# A nanobody against a RelE/ParE family toxin

The starting design was a 125-residue nanobody modelled against a type II toxin-antitoxin system RelE/ParE family toxin from Phenylobacterium aquaticum.

Target sequence: MRVRFTRRAFNDLMAQVDWLEQFSPDAARRASQSIQDTLAWLADYPLAAPRVDADHRDVAVRFGRDGFFIRYRIDREDLVVVRVFHGRQAR

Starting nanobody: QVQLVESGGGSVQAGGSLRLSCVASGDTDIVNGMGWFRQAPGKEREGVAALIIVRGRTYYADSVKGRFTVSLDNAKNTVYLQMNSLKPEDTALYYCAAGSPLLGNPLSPSAYDYWGQGTQVTVSA

Co-folded model of the target and the binder:
Amino acid sequence: MRVRFTRRAFNDLMAQVDWLEQFSPDAARRASQSIQDTLAWLADYPLAAPRVDADHRDVAVRFGRDGFFIRYRIDREDLVVVRVFHGRQAR
Amino acid sequence: QVQLVESGGGSVQAGGSLRLSCVASGDTDIVNGMGWFRQAPGKEREGVAALIIVRGRTYYADSVKGRFTVSLDNAKNTVYLQMNSLKPEDTALYYCAAGSPLLGNPLSPSAYDYWGQGTQVTVSA
């Protein structure tokens, strides 16, 4: 499947990466890579993550202590990321 | 689906200026960055300039820094490339691209999902 980001999801991701950059450019790069790696396999297995409602699923991204969650939907040939949450963020 | 339409190409003498435009239409909610690429005959397509819509971050190839400026009009879903001090080596077919160029090189073609048909820029000595 093809991975797409909504504007909100892209903003979420940029905020996470920018926050990490302030402490460690290397951590920001590694977090970005972990998110990319998760989305790469998820594009092949789009139904792997559990549903959170009728249309959306959350996949865990392992990174550091807390990691991230990626909320997505499937729209025909597209895996559309709608949110990127920090692991301790309310969902 | 996103459609991209370039305009503003043409012929100009070295030292001159051109302004390219690219209008995005369709599902623009999934457009998070836009870039300009160029391809000269017999060469690989290369990144020229790019803009991340969030926070307006811009990126330029070394060969065009100081001469080219990328900008965005959000209200019109239009990205511009202002090209000043043009040189014969800037002669190429210029493409607009759109996508979510997040986690790699914003000047890499692989970072983009949608492409225009291109507009020709010719710079004569």

Residues are numbered sequentially along each chain, not by an antibody scheme. The nanobody's CDR1 lay along the target's first strand and the residues just beyond it, from Arg4 to Arg7. CDR2 faced the helix running from target Arg7 to Asp18. CDR3 covered target Phe5 and Phe10 and reached Arg4 and a second helix at Ser32.

All structures here were computed, so every effect on binding is a prediction, not a measurement. Each variant was compared with the parent sequence, the best design up to that point.

## CDR3 and CDR1 around target Phe5 and Phe10

The first change, p.Ser100Asp, replaced a CDR3 serine resting against target Phe5 and Phe10. The variant was predicted to bind far worse. It could not be placed reliably on the target, perhaps because a larger, charged group fitted poorly beside two aromatic rings.

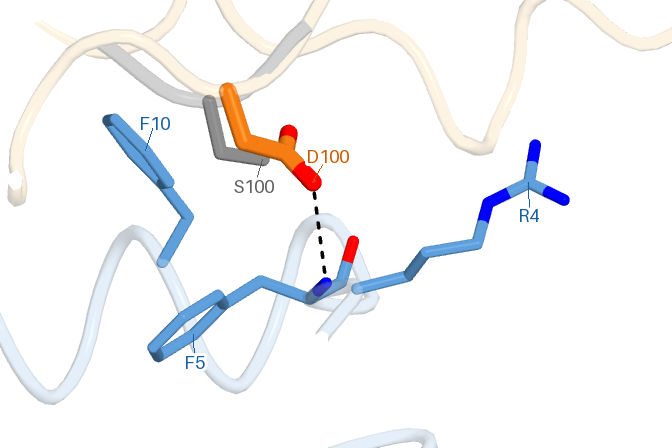
The p.Ser100Asp site with target Arg4, Phe5 and Phe10; in close-ups the old side chain is gray, the new one orange and target residues blue. Throughout, dashed lines are the polar contacts of just the one model drawn; the discussion ignores those that don't recur across predictions.

In CDR1, p.Val31Ser altered a residue whose backbone hydrogen-bonded to target Arg7. Predicted affinity decreased sharply, and the binding position became uncertain. Serine has the same backbone groups, so the contacts did not explain this; valine may have helped shape the loop.

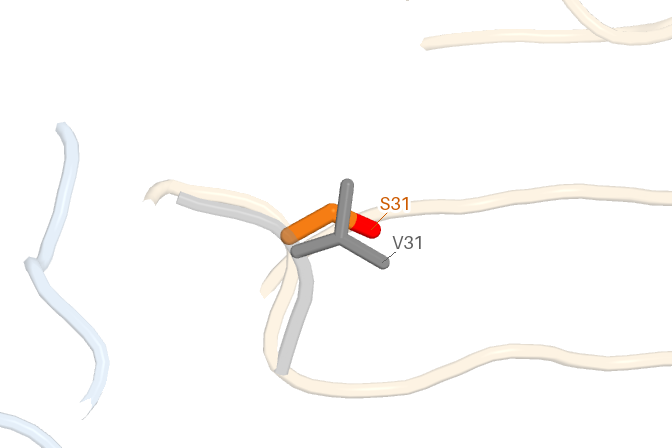
The p.Val31Ser site, with no target residue close enough to draw.

Next came p.Leu103Phe, at a CDR3 leucine that touched target Ser32. This variant was predicted to bind better and became the parent sequence. Phenylalanine kept that contact and added target Leu13 and Gln36, suggesting that its broad ring filled space between the helices.

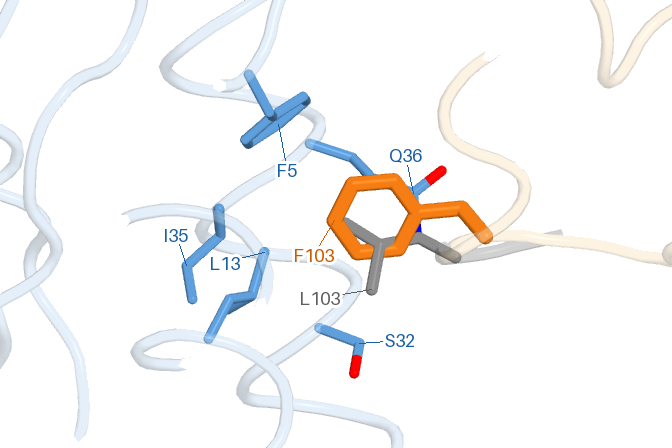
The p.Leu103Phe site with target Phe5, Leu13, Ser32, Ile35 and Gln36.

The change p.Ser100Leu returned to the serine beside target Phe5 and Phe10. Predicted affinity decreased greatly, and no dependable arrangement of the complex emerged. Since a hydrophobic replacement fared like a charged one, limited room seemed a likelier cause than charge alone.

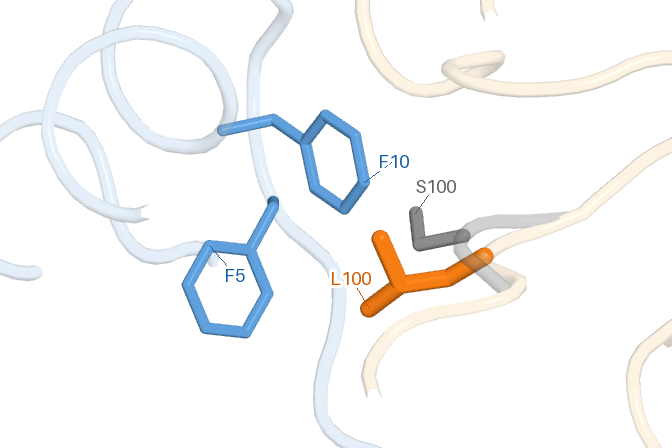
The p.Ser100Leu site with target Phe5 and Phe10.

## CDR2 on the first helix

With p.Val54Tyr, the change fell on a valine that contacted target Arg7 and Asn11 in the parent sequence. The variant was predicted to bind far better and was carried forward. Tyrosine lay along target Phe10, Asn11, Met14 and Asp18, hydrogen-bonding to the last. Nanobody Leu102 gained contact with target Met14, while Ile52 and Arg55 lost theirs, and Arg55 lost its salt bridge to target Asp18. A ring covering the helix, tipped with a hydroxyl for the acid, apparently outweighed those losses.

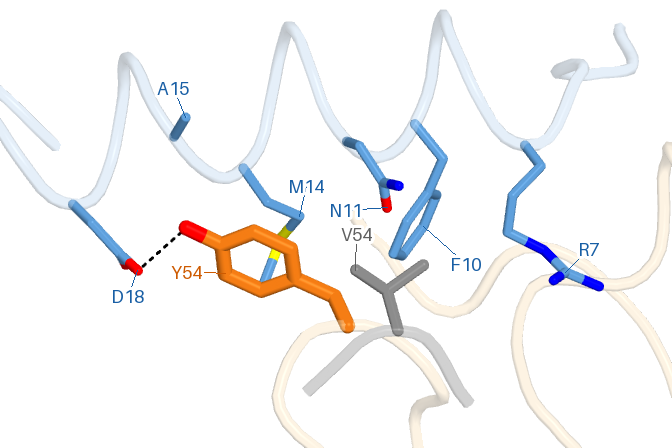
The p.Val54Tyr site with target Arg7, Phe10, Asn11, Met14, Ala15 and Asp18.

## The end of CDR3

The change p.Tyr112Trp enlarged a residue with no consistent target contact. Predicted affinity was essentially unchanged, and the parent sequence stayed. Tryptophan made no lasting contact either, so its extra surface probably went unused.

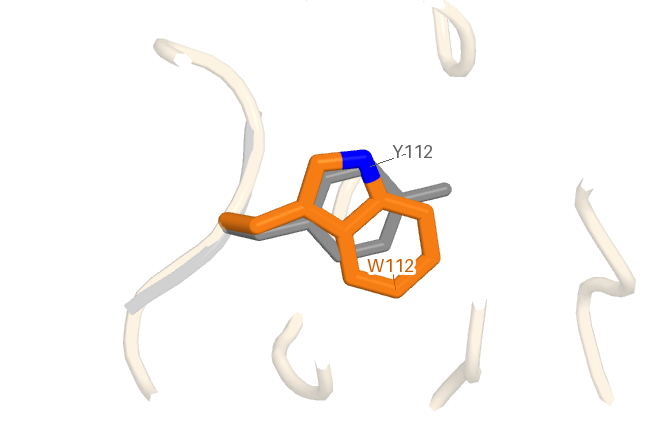
The p.Tyr112Trp site, with no target residue near enough to show.

Nearby, p.Tyr114Phe removed the hydroxyl from a tyrosine that leaned on target Arg4 and hydrogen-bonded to it. The variant was predicted to bind about as well and was not adopted. Phenylalanine only grazed the arginine, implying that the hydrogen bond had contributed little.

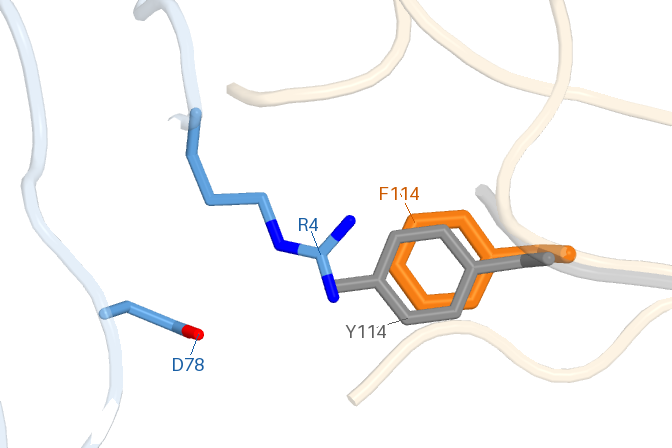
The p.Tyr114Phe site with target Arg4 and Asp78.

## The strand and the adjoining helix

The pair p.Ile30Glu + p.Arg57Tyr replaced an isoleucine lying on target Arg4 and Phe5 and an arginine salt-bridged to target Asp18. Together they were predicted to bind worse. Glu30 scarcely reached the strand, while Tyr57 touched target Met14 and hydrogen-bonded to Asp18. Nanobody Thr28 and Asn32 gained hydrogen bonds to target Arg7, and Arg55 regained its salt bridge. Lost hydrophobic cover on the strand was a plausible cost, but neither change was tested alone.

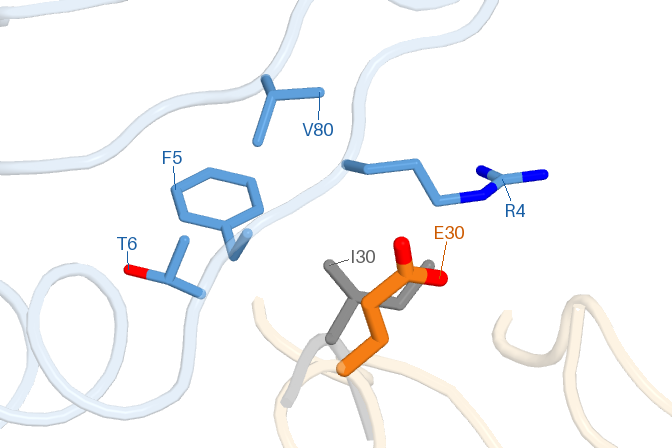
The p.Ile30Glu site with target Arg4, Phe5, Thr6 and Val80.

Another pair, p.Ile30Leu + p.Asn32Leu, altered the same isoleucine and an asparagine that touched target Phe10 and hydrogen-bonded to the backbone of Phe5. Predicted affinity decreased steeply, leaving no trustworthy model of the complex. A leucine side chain cannot make that hydrogen bond, though the different branching at position 30 may also have mattered.

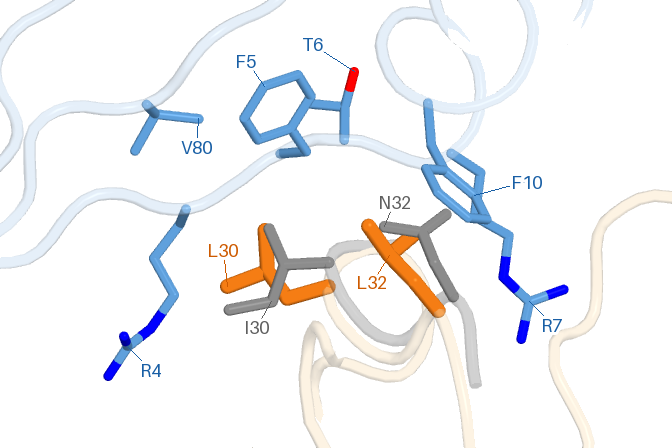
The p.Ile30Leu + p.Asn32Leu sites with target Arg4, Phe5, Thr6, Arg7, Phe10 and Val80.

In p.Ser100Tyr, an aromatic ring replaced the serine against target Phe5 and Phe10. The result was predicted to bind much worse. Tyrosine retained only the Phe10 contact. Every replacement here was larger than serine, consistent with a tight space.

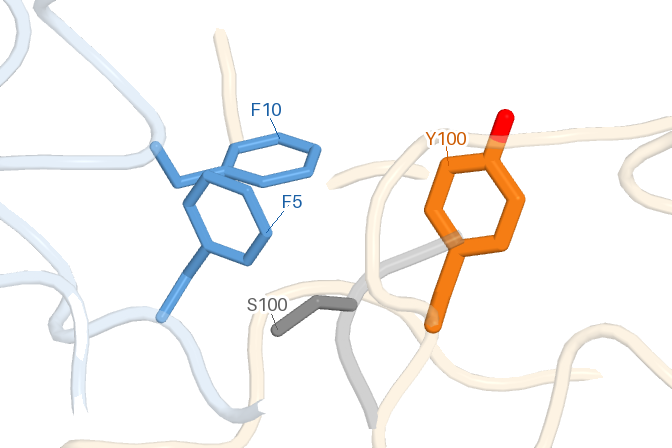
The p.Ser100Tyr site with target Phe5 and Phe10.

The change p.Ile53Glu put an acid where a CDR2 isoleucine rested on target Arg7. Predicted affinity decreased. Glutamate formed a salt bridge with that arginine, but the hydrogen bond from nanobody Val31's backbone to it disappeared. The charge pair may have drawn the arginine from a more useful position.

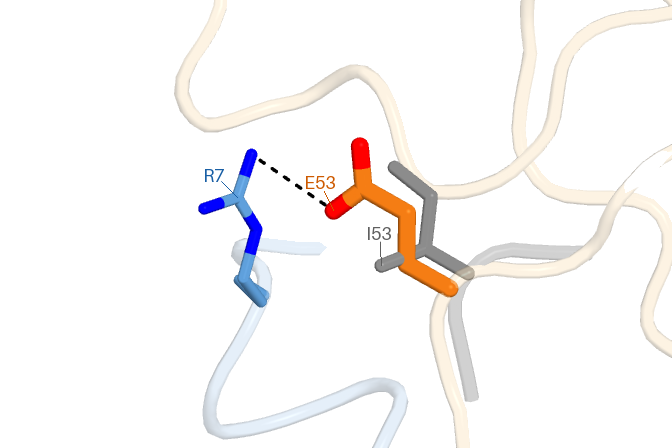
The p.Ile53Glu site with target Arg7.

On its own, p.Asn32Ser shortened the asparagine that met target Phe10 and the Phe5 backbone. This variant was predicted to bind worse. Serine still touched Phe10 but lacked the hydrogen bond, and nanobody Ser100 lost contact with target Phe5. New contacts from nanobody Thr28 to target Arg7, and from Ile53 to target Phe10 and Asn11, did not compensate. Asparagine's polar reach to the strand probably mattered.

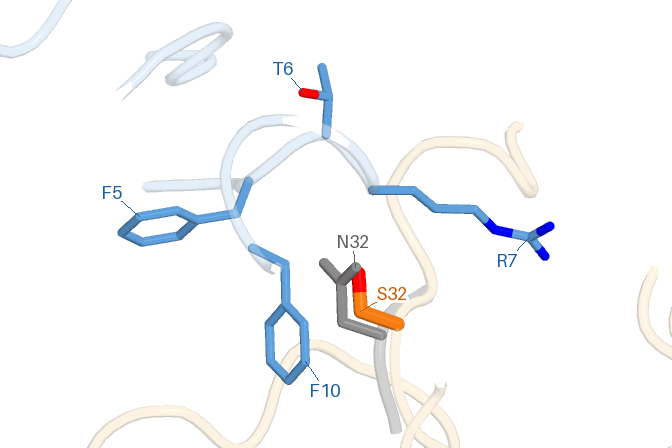
The p.Asn32Ser site with target Phe5, Thr6, Arg7 and Phe10.

## CDR3 and CDR2 across the helical face

The change p.Leu102Tyr replaced a leucine touching target Phe5, Phe10, Leu13 and Met14. Predicted affinity held roughly steady, so the parent sequence remained. Tyrosine gave up Phe5 but reached target Val17 and Ser32, hydrogen-bonding to the serine, while nanobody Phe103 lost target Leu13. Gains and losses seemed to cancel.

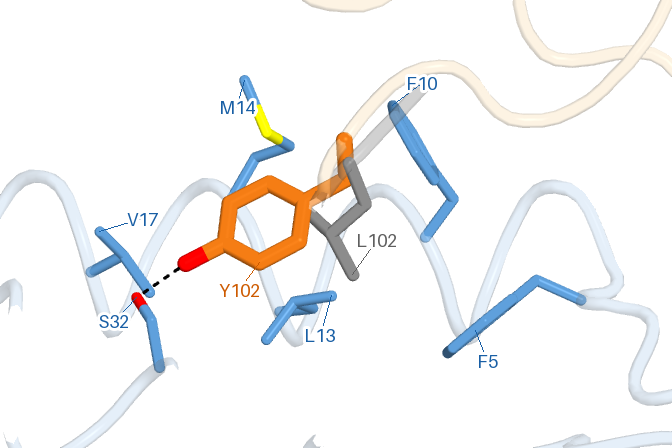
The p.Leu102Tyr site with target Phe5, Phe10, Leu13, Met14, Val17 and Ser32.

The pair p.Ile53Phe + p.Leu102Ala altered that same leucine and the isoleucine on target Arg7. It was predicted to bind better and became the new parent sequence. Phe53 lay against Arg7, and Ala102 touched only target Phe10. Nanobody Asn32 now contacted and hydrogen-bonded to target Arg7, and Arg55 again formed a salt bridge with target Asp18. An aromatic ring can pair favorably with arginine, and alanine may have made room for neighbors, but the credit could not be divided.

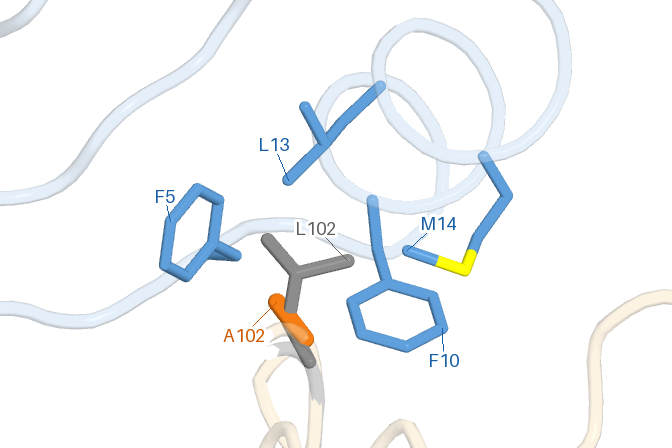
The p.Leu102Ala site with target Phe5, Phe10, Leu13 and Met14.

With p.Tyr54Ala, a methyl group replaced the tyrosine spanning target Phe10, Asn11, Met14, Ala15 and Asp18 and hydrogen-bonding to Asp18. Predicted affinity decreased greatly. Alanine reached only Phe10; nanobody Asn32 also lost its hydrogen bond to target Arg7, and Pro101 its contact with target Phe10. The tyrosine probably helped seat the neighboring loops as well as covering the helix.

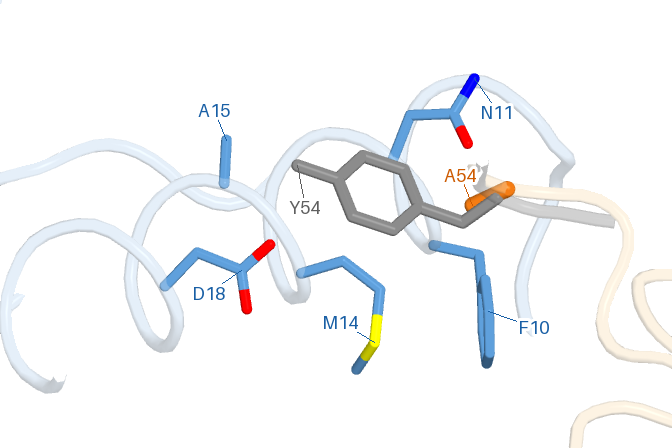
The p.Tyr54Ala site with target Phe10, Asn11, Met14, Ala15 and Asp18.

The change p.Tyr54Val restored the starting residue in place of that helix-spanning tyrosine. It was predicted to bind far worse. Valine touched target Phe10, Asn11 and Met14 but missed Ala15 and Asp18, and nanobody Asp29 gained contact with target Thr6. Hydrophobic contact with the near part of the helix seemed insufficient without tyrosine's length and hydroxyl.

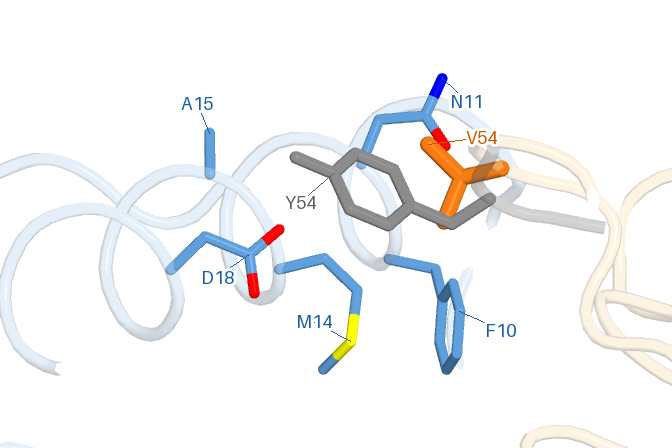
The p.Tyr54Val site with target Phe10, Asn11, Met14, Ala15 and Asp18.

In CDR3, p.Pro101Trp replaced a proline touching target Phe10. Predicted affinity decreased. Tryptophan met target Phe5 instead, and nanobody Ser100 traded its packing against Phe5 for a hydrogen bond to that residue's backbone and contact with target Arg4. Nanobody Asn32 lost its packing against target Arg7, and Arg55 its salt bridge. Exchanging rigid proline for a bulky ring probably rearranged the loop.

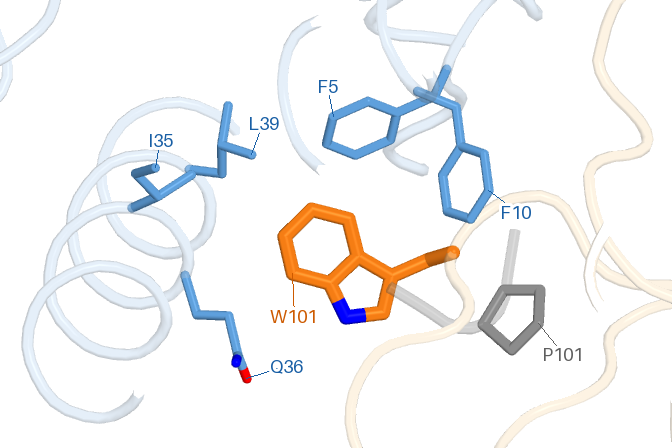
The p.Pro101Trp site with target Phe5, Phe10, Ile35, Gln36 and Leu39.

## What the target wants from a binder

The best design carried p.Ile53Phe + p.Val54Tyr + p.Leu102Ala + p.Leu103Phe. It was predicted to bind far better than the start, with a confidently modelled interface.

Final nanobody: QVQLVESGGGSVQAGGSLRLSCVASGDTDIVNGMGWFRQAPGKEREGVAALIFYRGRTYYADSVKGRFTVSLDNAKNTVYLQMNSLKPEDTALYYCAAGSPAFGNPLSPSAYDYWGQGTQVTVSA

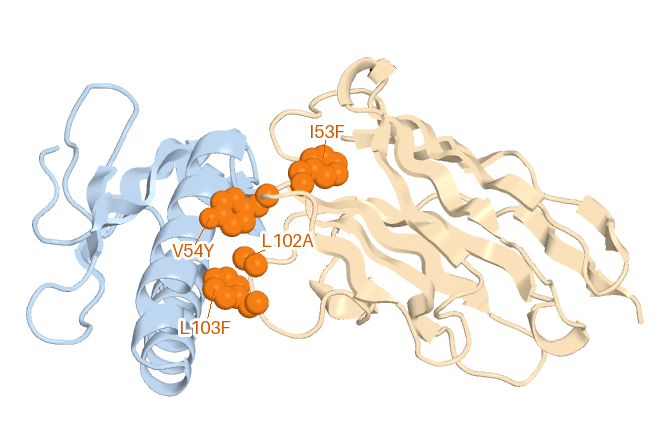
The final complex, with the target pale blue, the nanobody pale orange and side chains that differ from the start as orange spheres.

The predictions favored aromatic side chains on both sides of target Phe10. Nanobody Tyr54 covered the first helix and hydrogen-bonded to target Asp18, which also paired with nanobody Arg55 and Arg57. Nanobody Phe103 finally sat among target Phe5, Leu13, Ser32, Ile35, Gln36 and Leu39. Phe53 against target Arg7 was favored together with Ala102, though neither was isolated.

In the center, the predictions favored keeping the nanobody's small Ser100, rigid Pro101, branched Val31 and Asn32, whose amide reached the target's strand backbone. Ile30 was worth keeping on weaker evidence, since it changed only in pairs. Nanobody positions 112 and 114 tolerated the aromatic swaps tried. The predictions argued against added bulk at 100 or 101, a short side chain at 54, and glutamate at 53, even though it made a salt bridge.